The target is Immunity protein 53 from Actinomycetes, or possibly one domain of it. Its binding site combines tryptophans and cysteines with acidic and basic side chains, spread over helices, strands and loops.

Target sequence: MPSARHPGQNRRMNLTVWLDDWQMQCCGDPFRIGSQVSWTLTDAKKEWLTDVLGAETAETVDAAEEHHGGAAEGAAPTVATVTAISAVHCRYAPRPGDPEGTRYAVPGTGTLTALSSADGWTPDRDALRFVGYLVELAVSGQ

Starting minibinder, 69 residues: FANELLEELKGMNLDKYSDEELVDFVAEQMEEVLKLPENKEARESMTEENFKKLAKKIAERLIEERKKR

Predicted complex (target, then binder):
């Protein structure tokens, strides 16, 4: 039983979490708005996310979900309810004059599309490559 | 990369492969795609277990598409 020091202190936290396309495709379970999930979270790659999402949106990202088994031993999973899902697409293109044709995310081309469910297999859209999801979670005060 | 690979493979006639052979074929194609520089981060972070699971998932989707025909 919590002490009386902070009455009414159980509050939900909201987290915005990045899910990589291939990690969800490989290893994630499908989910929908309202699902309870148990995810292992790690640091988000803020520099890449800034290129894809723009600085304002990338700043909102609290963590990335990790399904590939590289999480630190003993990391407790975060249990939460999914409250919003956005698919993210971004243009990938070679830089002008690059003889190898290596493709990079083109800054400013990221788009968010609201979804009710996600299974990792959101299709590409014309010239835009599906790169992952932004997911909002409501975390109970555990 | 997986979406692009899946769409490419859906365009091929792979009926000659058993389900097990299809998983092996997908794994071979996936290995080549992962060598592309744009996939460096996936290649470097993907474990052998991740790789095998993803190849199986792609093959399963191809098998499901085959049944619709």
């Amino acid at each position: 039983m919590p002490s009386a020091r902070h009455p009414g202190q159980n509050r939900r936290m909201n987290l915005t979490v990045w899910l990589d396309d291939w990690q969800m495709q490989c290893c994630g379970d499908p989910f929908r708005i309202g699902s309870q999930v148990s995810w292992t979270l790690t640091d988000a790659k803020k520099e890449w996310l800034t290129d894809v999402l723009g600085a304002e949106t990338a700043e909102t990202v609290d963590a990335a979900e990790e399904h590939h088994g590289g999480a630190a031993e003993g990391a407790a999973p975060t249990v939460a309810t999914v409250t919003a899902i956005s698919a993210v697409h971004c243009r990938y293109a070679p830089r002008p004059g690059d003889p190898e044709g290596t493709r990079y995310a083109v800054p400013g081309t990221g788009t968010l599309t609201a979804l009710s469910s996600a299974d990792g297999w959101t299709p590409d859209r014309d010239a835009l490559r599906f790169v992952g999801y932004l997911v909002e979670l409501a975390v109970s005060g555990q | 990369f997986a979406n692009e690979l899946l769409e490419e493979l859906k365009g091929m006639n792979l009926d000659k492969y058993s389900d097990e052979e299809l998983v092996d074929f997908v794994a071979e194609q996936m290995e080549e795609v992962l060598k592309l520089p744009e996939n460096k981060e996936a290649r470097e972070s993907m474990t052998e277990e991740n790789f095998k699971k993803l190849a199986k998932k792609i093959a399963e989707r191809l098998i499901e598409e085959r049944k619709k025909r």

All structures and binding changes here are computed predictions, not laboratory observations. Each design is built from and compared with the parent sequence, the best so far, and its edits carry forward only if it ranks higher.

## Design 1

What does A42F/L54K do in the binder's third and fourth helices?

Result: It ranks far lower. In the parent sequence, Ala42 rests on target Trp22, and Leu54 on target Gln25, Cys26 and Trp121. The variant cannot be placed reliably on the target. A bulky ring may not fit at 42, and lysine may bury a charge at 54.

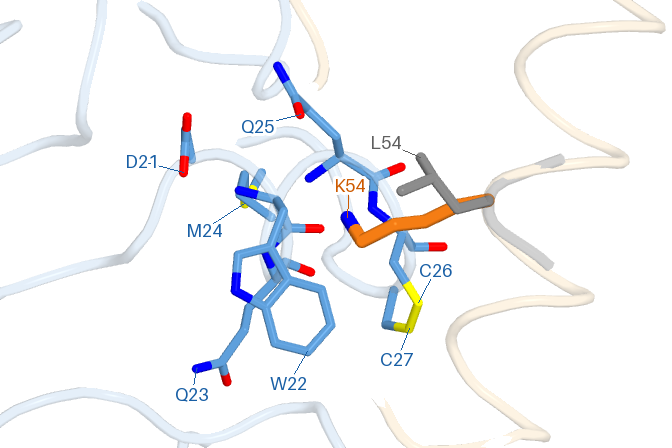
L54K overlaid on the earlier pose, with the old side chain gray, the new one orange and target residues Asp21 to Cys27 blue. Each close-up shows one of several predicted models, with close polar atoms joined by dashes; the text goes by what most predictions agree on, which may be fewer bonds.

## Design 2

How do the loop edits N39S/T47G fare?

Result: Predicted affinity decreases. Asn39 hydrogen-bonds to target Arg129, which the shorter serine apparently cannot reach, and Gly47 gives up threonine's faint contact with target His68. Binder Glu38 also loses its salt bridge to target Arg103.

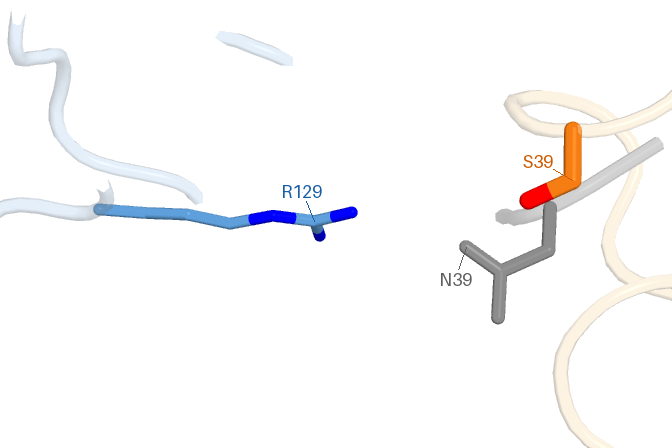
N39S beside target Arg129.

## Design 3

What follows from N50Q/K53M in the fourth helix?

Result: Predicted affinity is essentially unchanged. Gln50 keeps asparagine's packing on target Trp22 and Cys26, adding Cys27 and a hydrogen bond to the His67 backbone. Met53 settles on target Cys26, which lysine only grazes. Extra contacts alone do not make a better design.

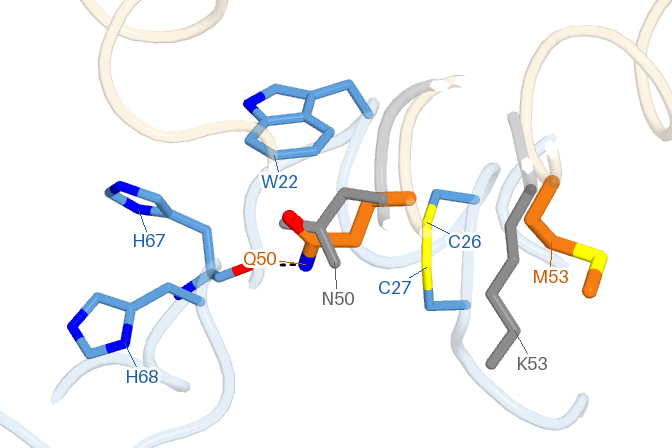
N50Q/K53M with target Trp22, Cys26, Cys27 and His67.

## Design 4

What happens when K53A/K56E replaces two lysines on that helix?

Result: The design ranks about the same. Position 53 still only brushes target Cys26 and Cys27, and position 56 has no lasting contact either way. A new salt bridge from binder Glu4 to target Arg129 brings no net gain.

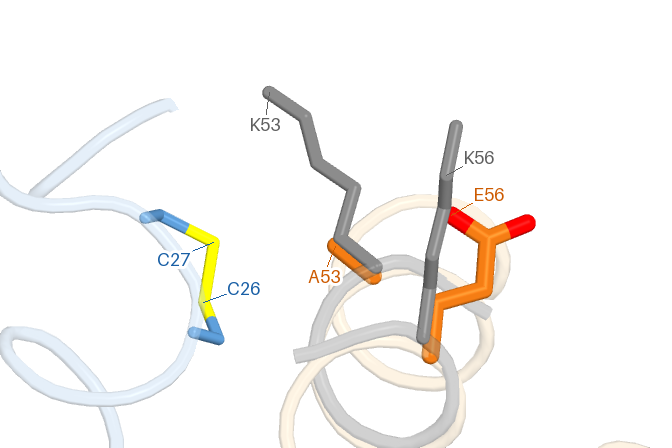
K53A/K56E with target Cys26 and Cys27.

## Design 5

How does E38D/N50F affect the binder?

Result: It is predicted to impair binding severely. Loop residue Glu38 originally pairs with target Arg103 and Arg129, while Asn50 lies against target Trp22 and Cys26. The variant has no dependable bound arrangement, so a too-short acid or a crowding ring is only a possible cause.

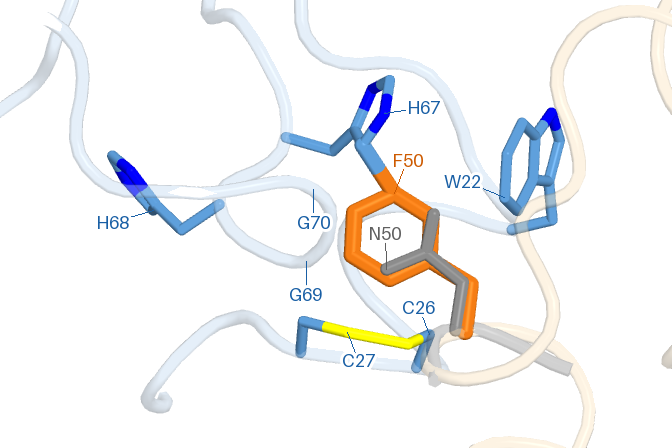
N50F with target Trp22, Cys26, Cys27 and His68.

## Design 6

What comes of N3S/R61I, in the first and fourth helices?

Result: Predicted affinity decreases sharply. Asn3 hydrogen-bonds to target Gln25, Asp124 and the Thr122 backbone, whereas serine retains only Gln25. Ile61 packs against target Trp121 as arginine does. The lost bonds are a likely cause, though binder Glu41 also loses its salt bridge to target Lys45.

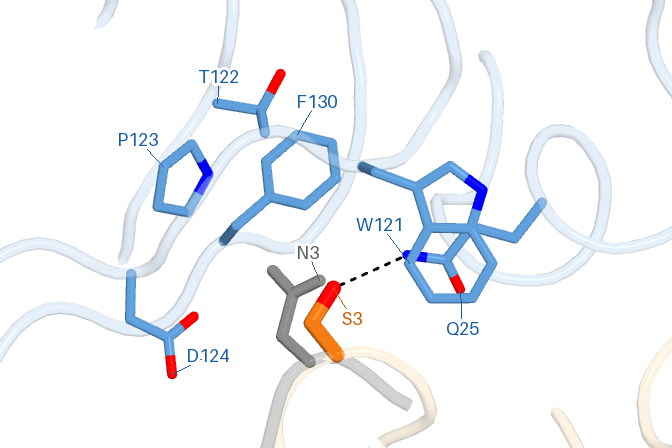
N3S with target Gln25, Thr122 and Asp124.

## Design 7

Where does E4S/R61P rank?

Result: It ranks far lower. Ser4 turns glutamate's repulsion with target Asp124 into a hydrogen bond but forfeits the salt bridge to target Arg103. Pro61 leaves target Trp121 and may distort its helix, since proline lacks a backbone hydrogen to donate. Binder Asn3 also loses its bond to target Asp124.

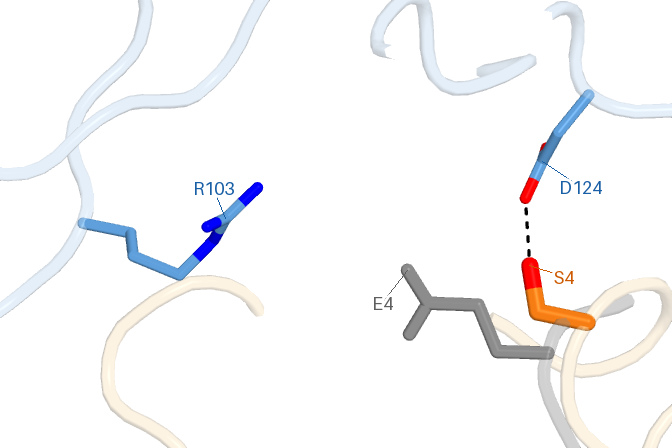
E4S with target Arg103 and Asp124.

## Design 8

What is the effect of F1Y/N50Q?

Result: The binder is predicted to bind more weakly. Either ring at its N-terminus rests on target Trp22, and Gln50 extends asparagine's packing to target Cys27 and His68. These contacts do not explain the decline.

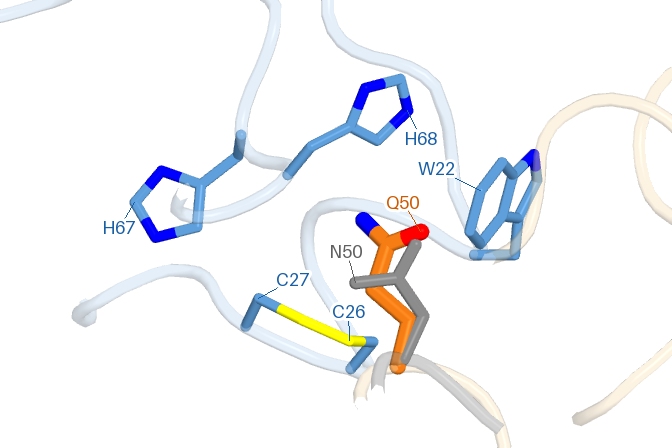
N50Q with target Trp22, Cys26, Cys27 and His68.

## Design 9

How does the interface respond to the charges of N3R/N50D?

Result: The pair is expected to reduce affinity. Arg3 bonds to the target backbone at Trp121 and Thr122 but loses asparagine's bonds to target Gln25 and Asp124. Asp50 keeps its packing and adds a hydrogen bond to target His68, which may not compensate.

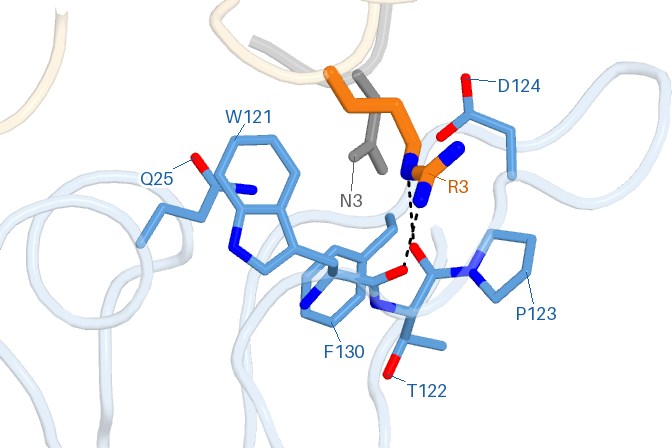
N3R with target Gln25, Trp121, Thr122 and Asp124.

## Design 10

What does E41H/S45Q do in the third helix?

Result: It is predicted to improve binding, and this design becomes the parent sequence. His41 trades the salt bridge with target Lys45 for packing on target Lys45 and Trp48 and a hydrogen bond to target Asp20. Where Ser45 only skims target Trp22 and His68, Gln45 lies against Trp22 and also bonds to Asp20. This patch seems to suit side chains that both pack and donate hydrogen bonds, though neither edit is tested alone.

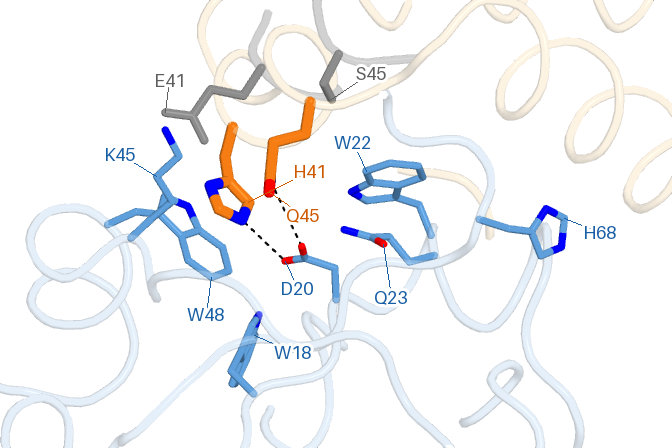
E41H/S45Q with target Asp20, Trp22, Lys45 and Trp48.

## Design 11

How does A42E/K57F compare with the new parent sequence?

Result: It ranks much lower. Glu42 keeps alanine's contact with target Trp22 but brings a negative charge near target Asp21, probably causing repulsion. In the fourth helix, position 57 shifts from target Cys26 to Trp121, and binder Lys53 loses Cys26 too.

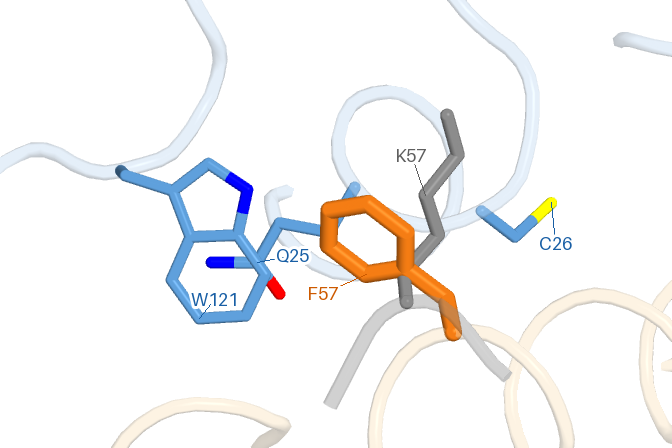
K57F with target Gln25, Cys26 and Trp121.

## Design 12

What happens with N3A/L6A in the first helix?

Result: Predicted affinity decreases steeply. Ala3 cannot make asparagine's hydrogen bonds to target Thr122 and Asp124. Ala6 hardly reaches target Trp121, where leucine packs, and binder Ala2 loses that ring as well. Both polar and nonpolar losses may contribute.

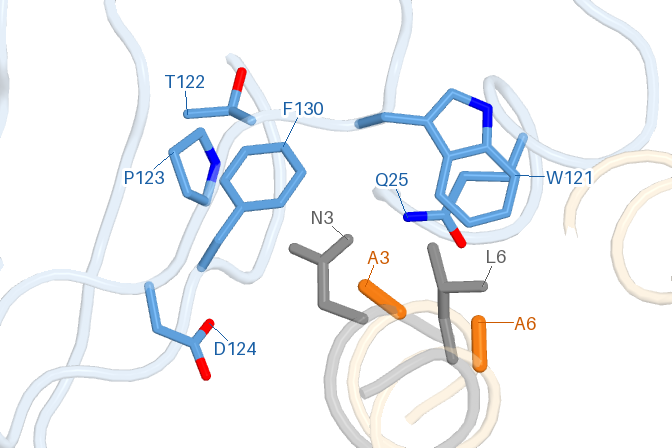
N3A/L6A with target Trp121, Thr122 and Asp124.

## Design 13

How does N3R/M46F fare?

Result: The design is predicted to bind far more weakly. Loop position 46 contacts target Trp22 with either side chain. Arg3 bonds to the target backbone but loses target Asp124, suggesting that opposite charge cannot substitute for fit. Binder Glu4 also loses its salt bridge to target Arg103.

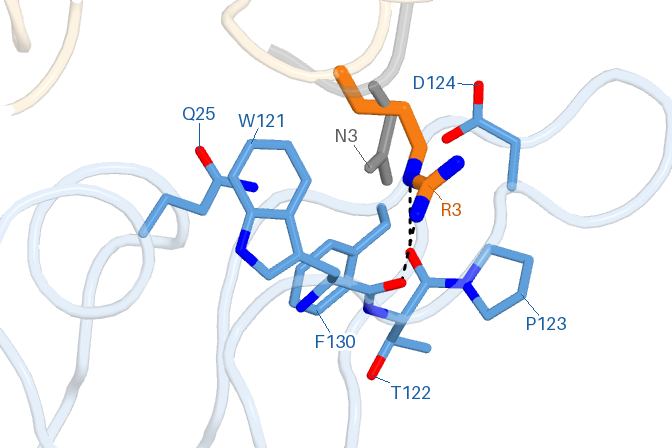
N3R beside target residues Trp121 to Asp124.

## Design 14

What does H41E/Q45G change?

Result: It is expected to reduce affinity greatly. Both hydrogen bonds to target Asp20 vanish, along with these positions' packing on target Trp48 and Trp22. Glu41 scarcely meets target Lys45, and Gly45 offers only a backbone bond to target His68. Flexible glycine may also loosen the helix.

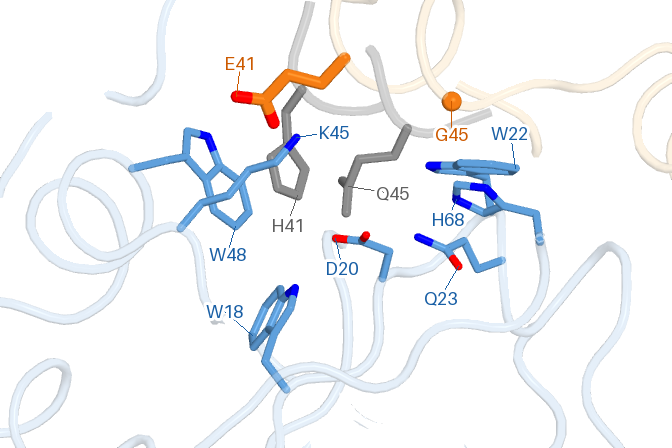
H41E/Q45G with target Asp20, Trp22, Lys45, Trp48 and His68.

## Design 15

What follows from F1I/N3R at the N-terminus?

Result: The pair is predicted to impair binding strongly. Ile1 lacks phenylalanine's contact with target Trp22. Arg3 swaps the bonds to target Thr122 and Asp124 for one to the Trp121 backbone, and binder Leu6 comes off that tryptophan. The first helix may be seated less well.

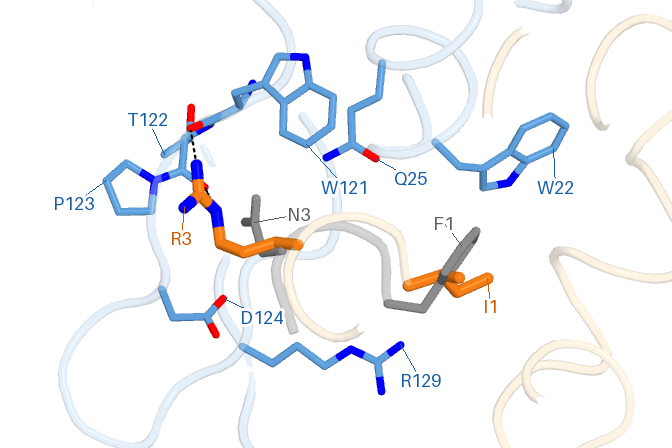
F1I/N3R with target Trp22, Trp121, Thr122 and Asp124.

## Design 16

Where does E4N/N50Q rank?

Result: It ranks lower. Neutral Asn4 avoids repulsion with target Asp124 but surrenders salt bridges to target Arg103 and Arg129, plausibly a poor trade. Gln50 again spreads onto target Cys27 and His68, and its share in the outcome is unclear.

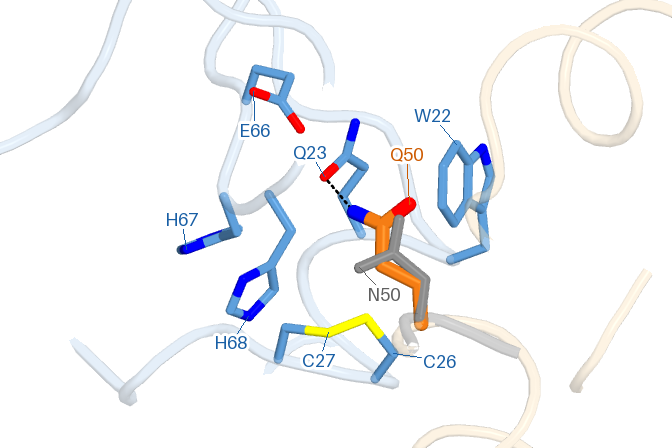
N50Q among target Trp22, Cys26, Cys27 and His68.

## Design 17

What is the effect of E38Q/L54Y?

Result: Predicted affinity decreases. Gln38 replaces salt bridges to target Arg103 and Arg129 with hydrogen bonds to the target backbone at Gly101 and Arg103. Tyr54 keeps leucine's contacts, adding target Trp22 and a bond to target Gln25. The lost charge pairing may outweigh these gains, and binder Phe1 and Asn50 also lose Trp22.

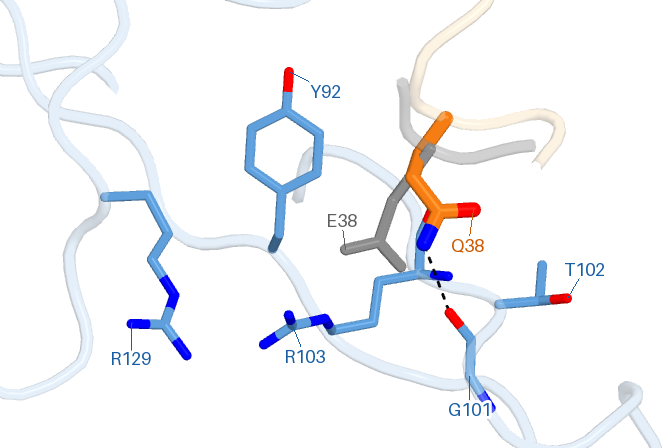
E38Q with target Gly101, Arg103 and Arg129.

## Design 18

How does A2E/N50W affect the binder?

Result: It is predicted to bind much more weakly. Position 2 leaves target Trp121 and bonds to target Gln25, but its new acid sits near target Asp21. Trp50 adds target His68 to asparagine's contacts. Repulsion, bulk or both could be responsible.

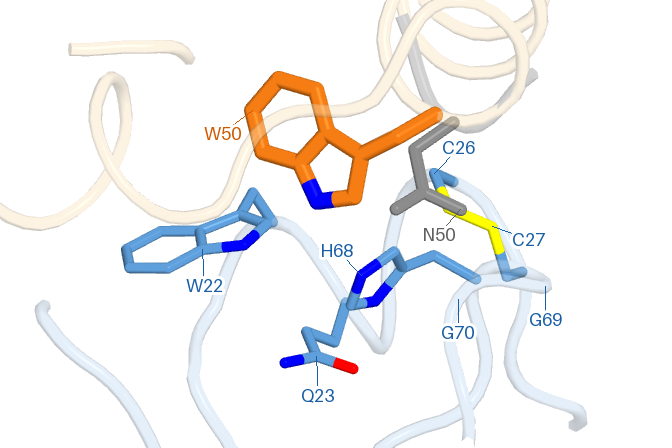
N50W with target Trp22, Cys26 and His68.

## Design 19

What comes of A2P/P37E?

Result: The pair is expected to enhance affinity and is carried forward. Pro2 packs against target Trp22 and Gln25 instead of Trp121, and proline is often well tolerated at the start of a helix. Glu37 keeps the loop's contact with target Thr102 and adds Tyr104. Binder Asn3 regains its bond to target Gln25, while binder Phe1 leaves Trp22. Either edit could supply the gain.

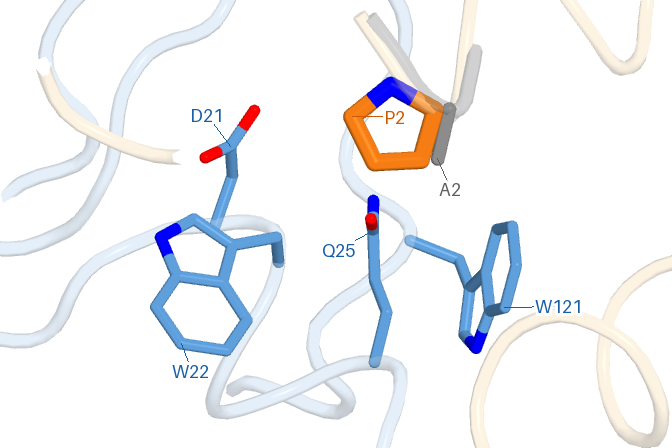
A2P with target Asp21, Trp22, Gln25 and Trp121.

## What this target wants

Design 19 is the best overall. It carries A2P/P37E/E41H/S45Q and ranks far higher than the starting binder.

Final sequence: FPNELLEELKGMNLDKYSDEELVDFVAEQMEEVLKLEENKHAREQMTEENFKKLAKKIAERLIEERKKR

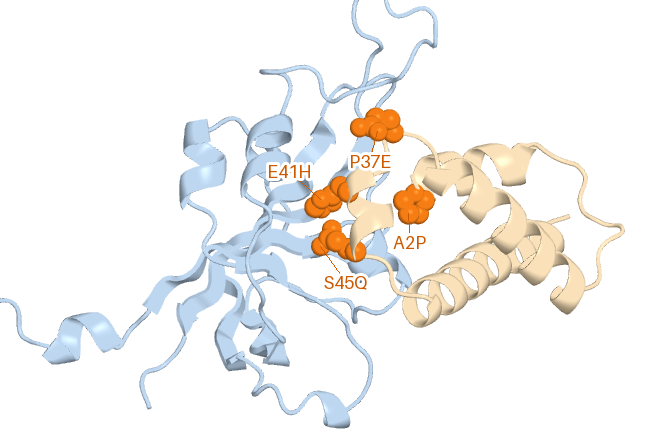
The final complex, with the target pale blue, the binder pale orange and side chains that differ from the start as orange spheres.

Because every design pairs two edits, preferences at single positions are inferences. The predictions favor packing around the target's tryptophans: binder Pro2, Ala42, Gln45, Met46 and Asn50 on Trp22, Leu6 and Arg61 on Trp121, and His41 on Trp48. Nonpolar Leu54 covers target Gln25 and Cys26.

They also favor well-placed polar groups: a compact asparagine at 3 for target Gln25, Thr122 and Asp124, another at 39 for target Arg129, and histidine at 41 for target Asp20. Gln45 no longer bonds to Asp20 in the final model, so its value may lie in packing. Glutamates at 4 and 38 pair with the target's arginines, while Glu37 rests on target Thr102 and Tyr104. Binder positions 53 and 56 appear tolerant.

The predictions disfavor designs that replace binder Asn3, shorten or neutralize Glu38, bring acids near target Asp21 from positions 2 or 42, put large rings at 50, or place glycine at 45 or proline at 61 within a helix.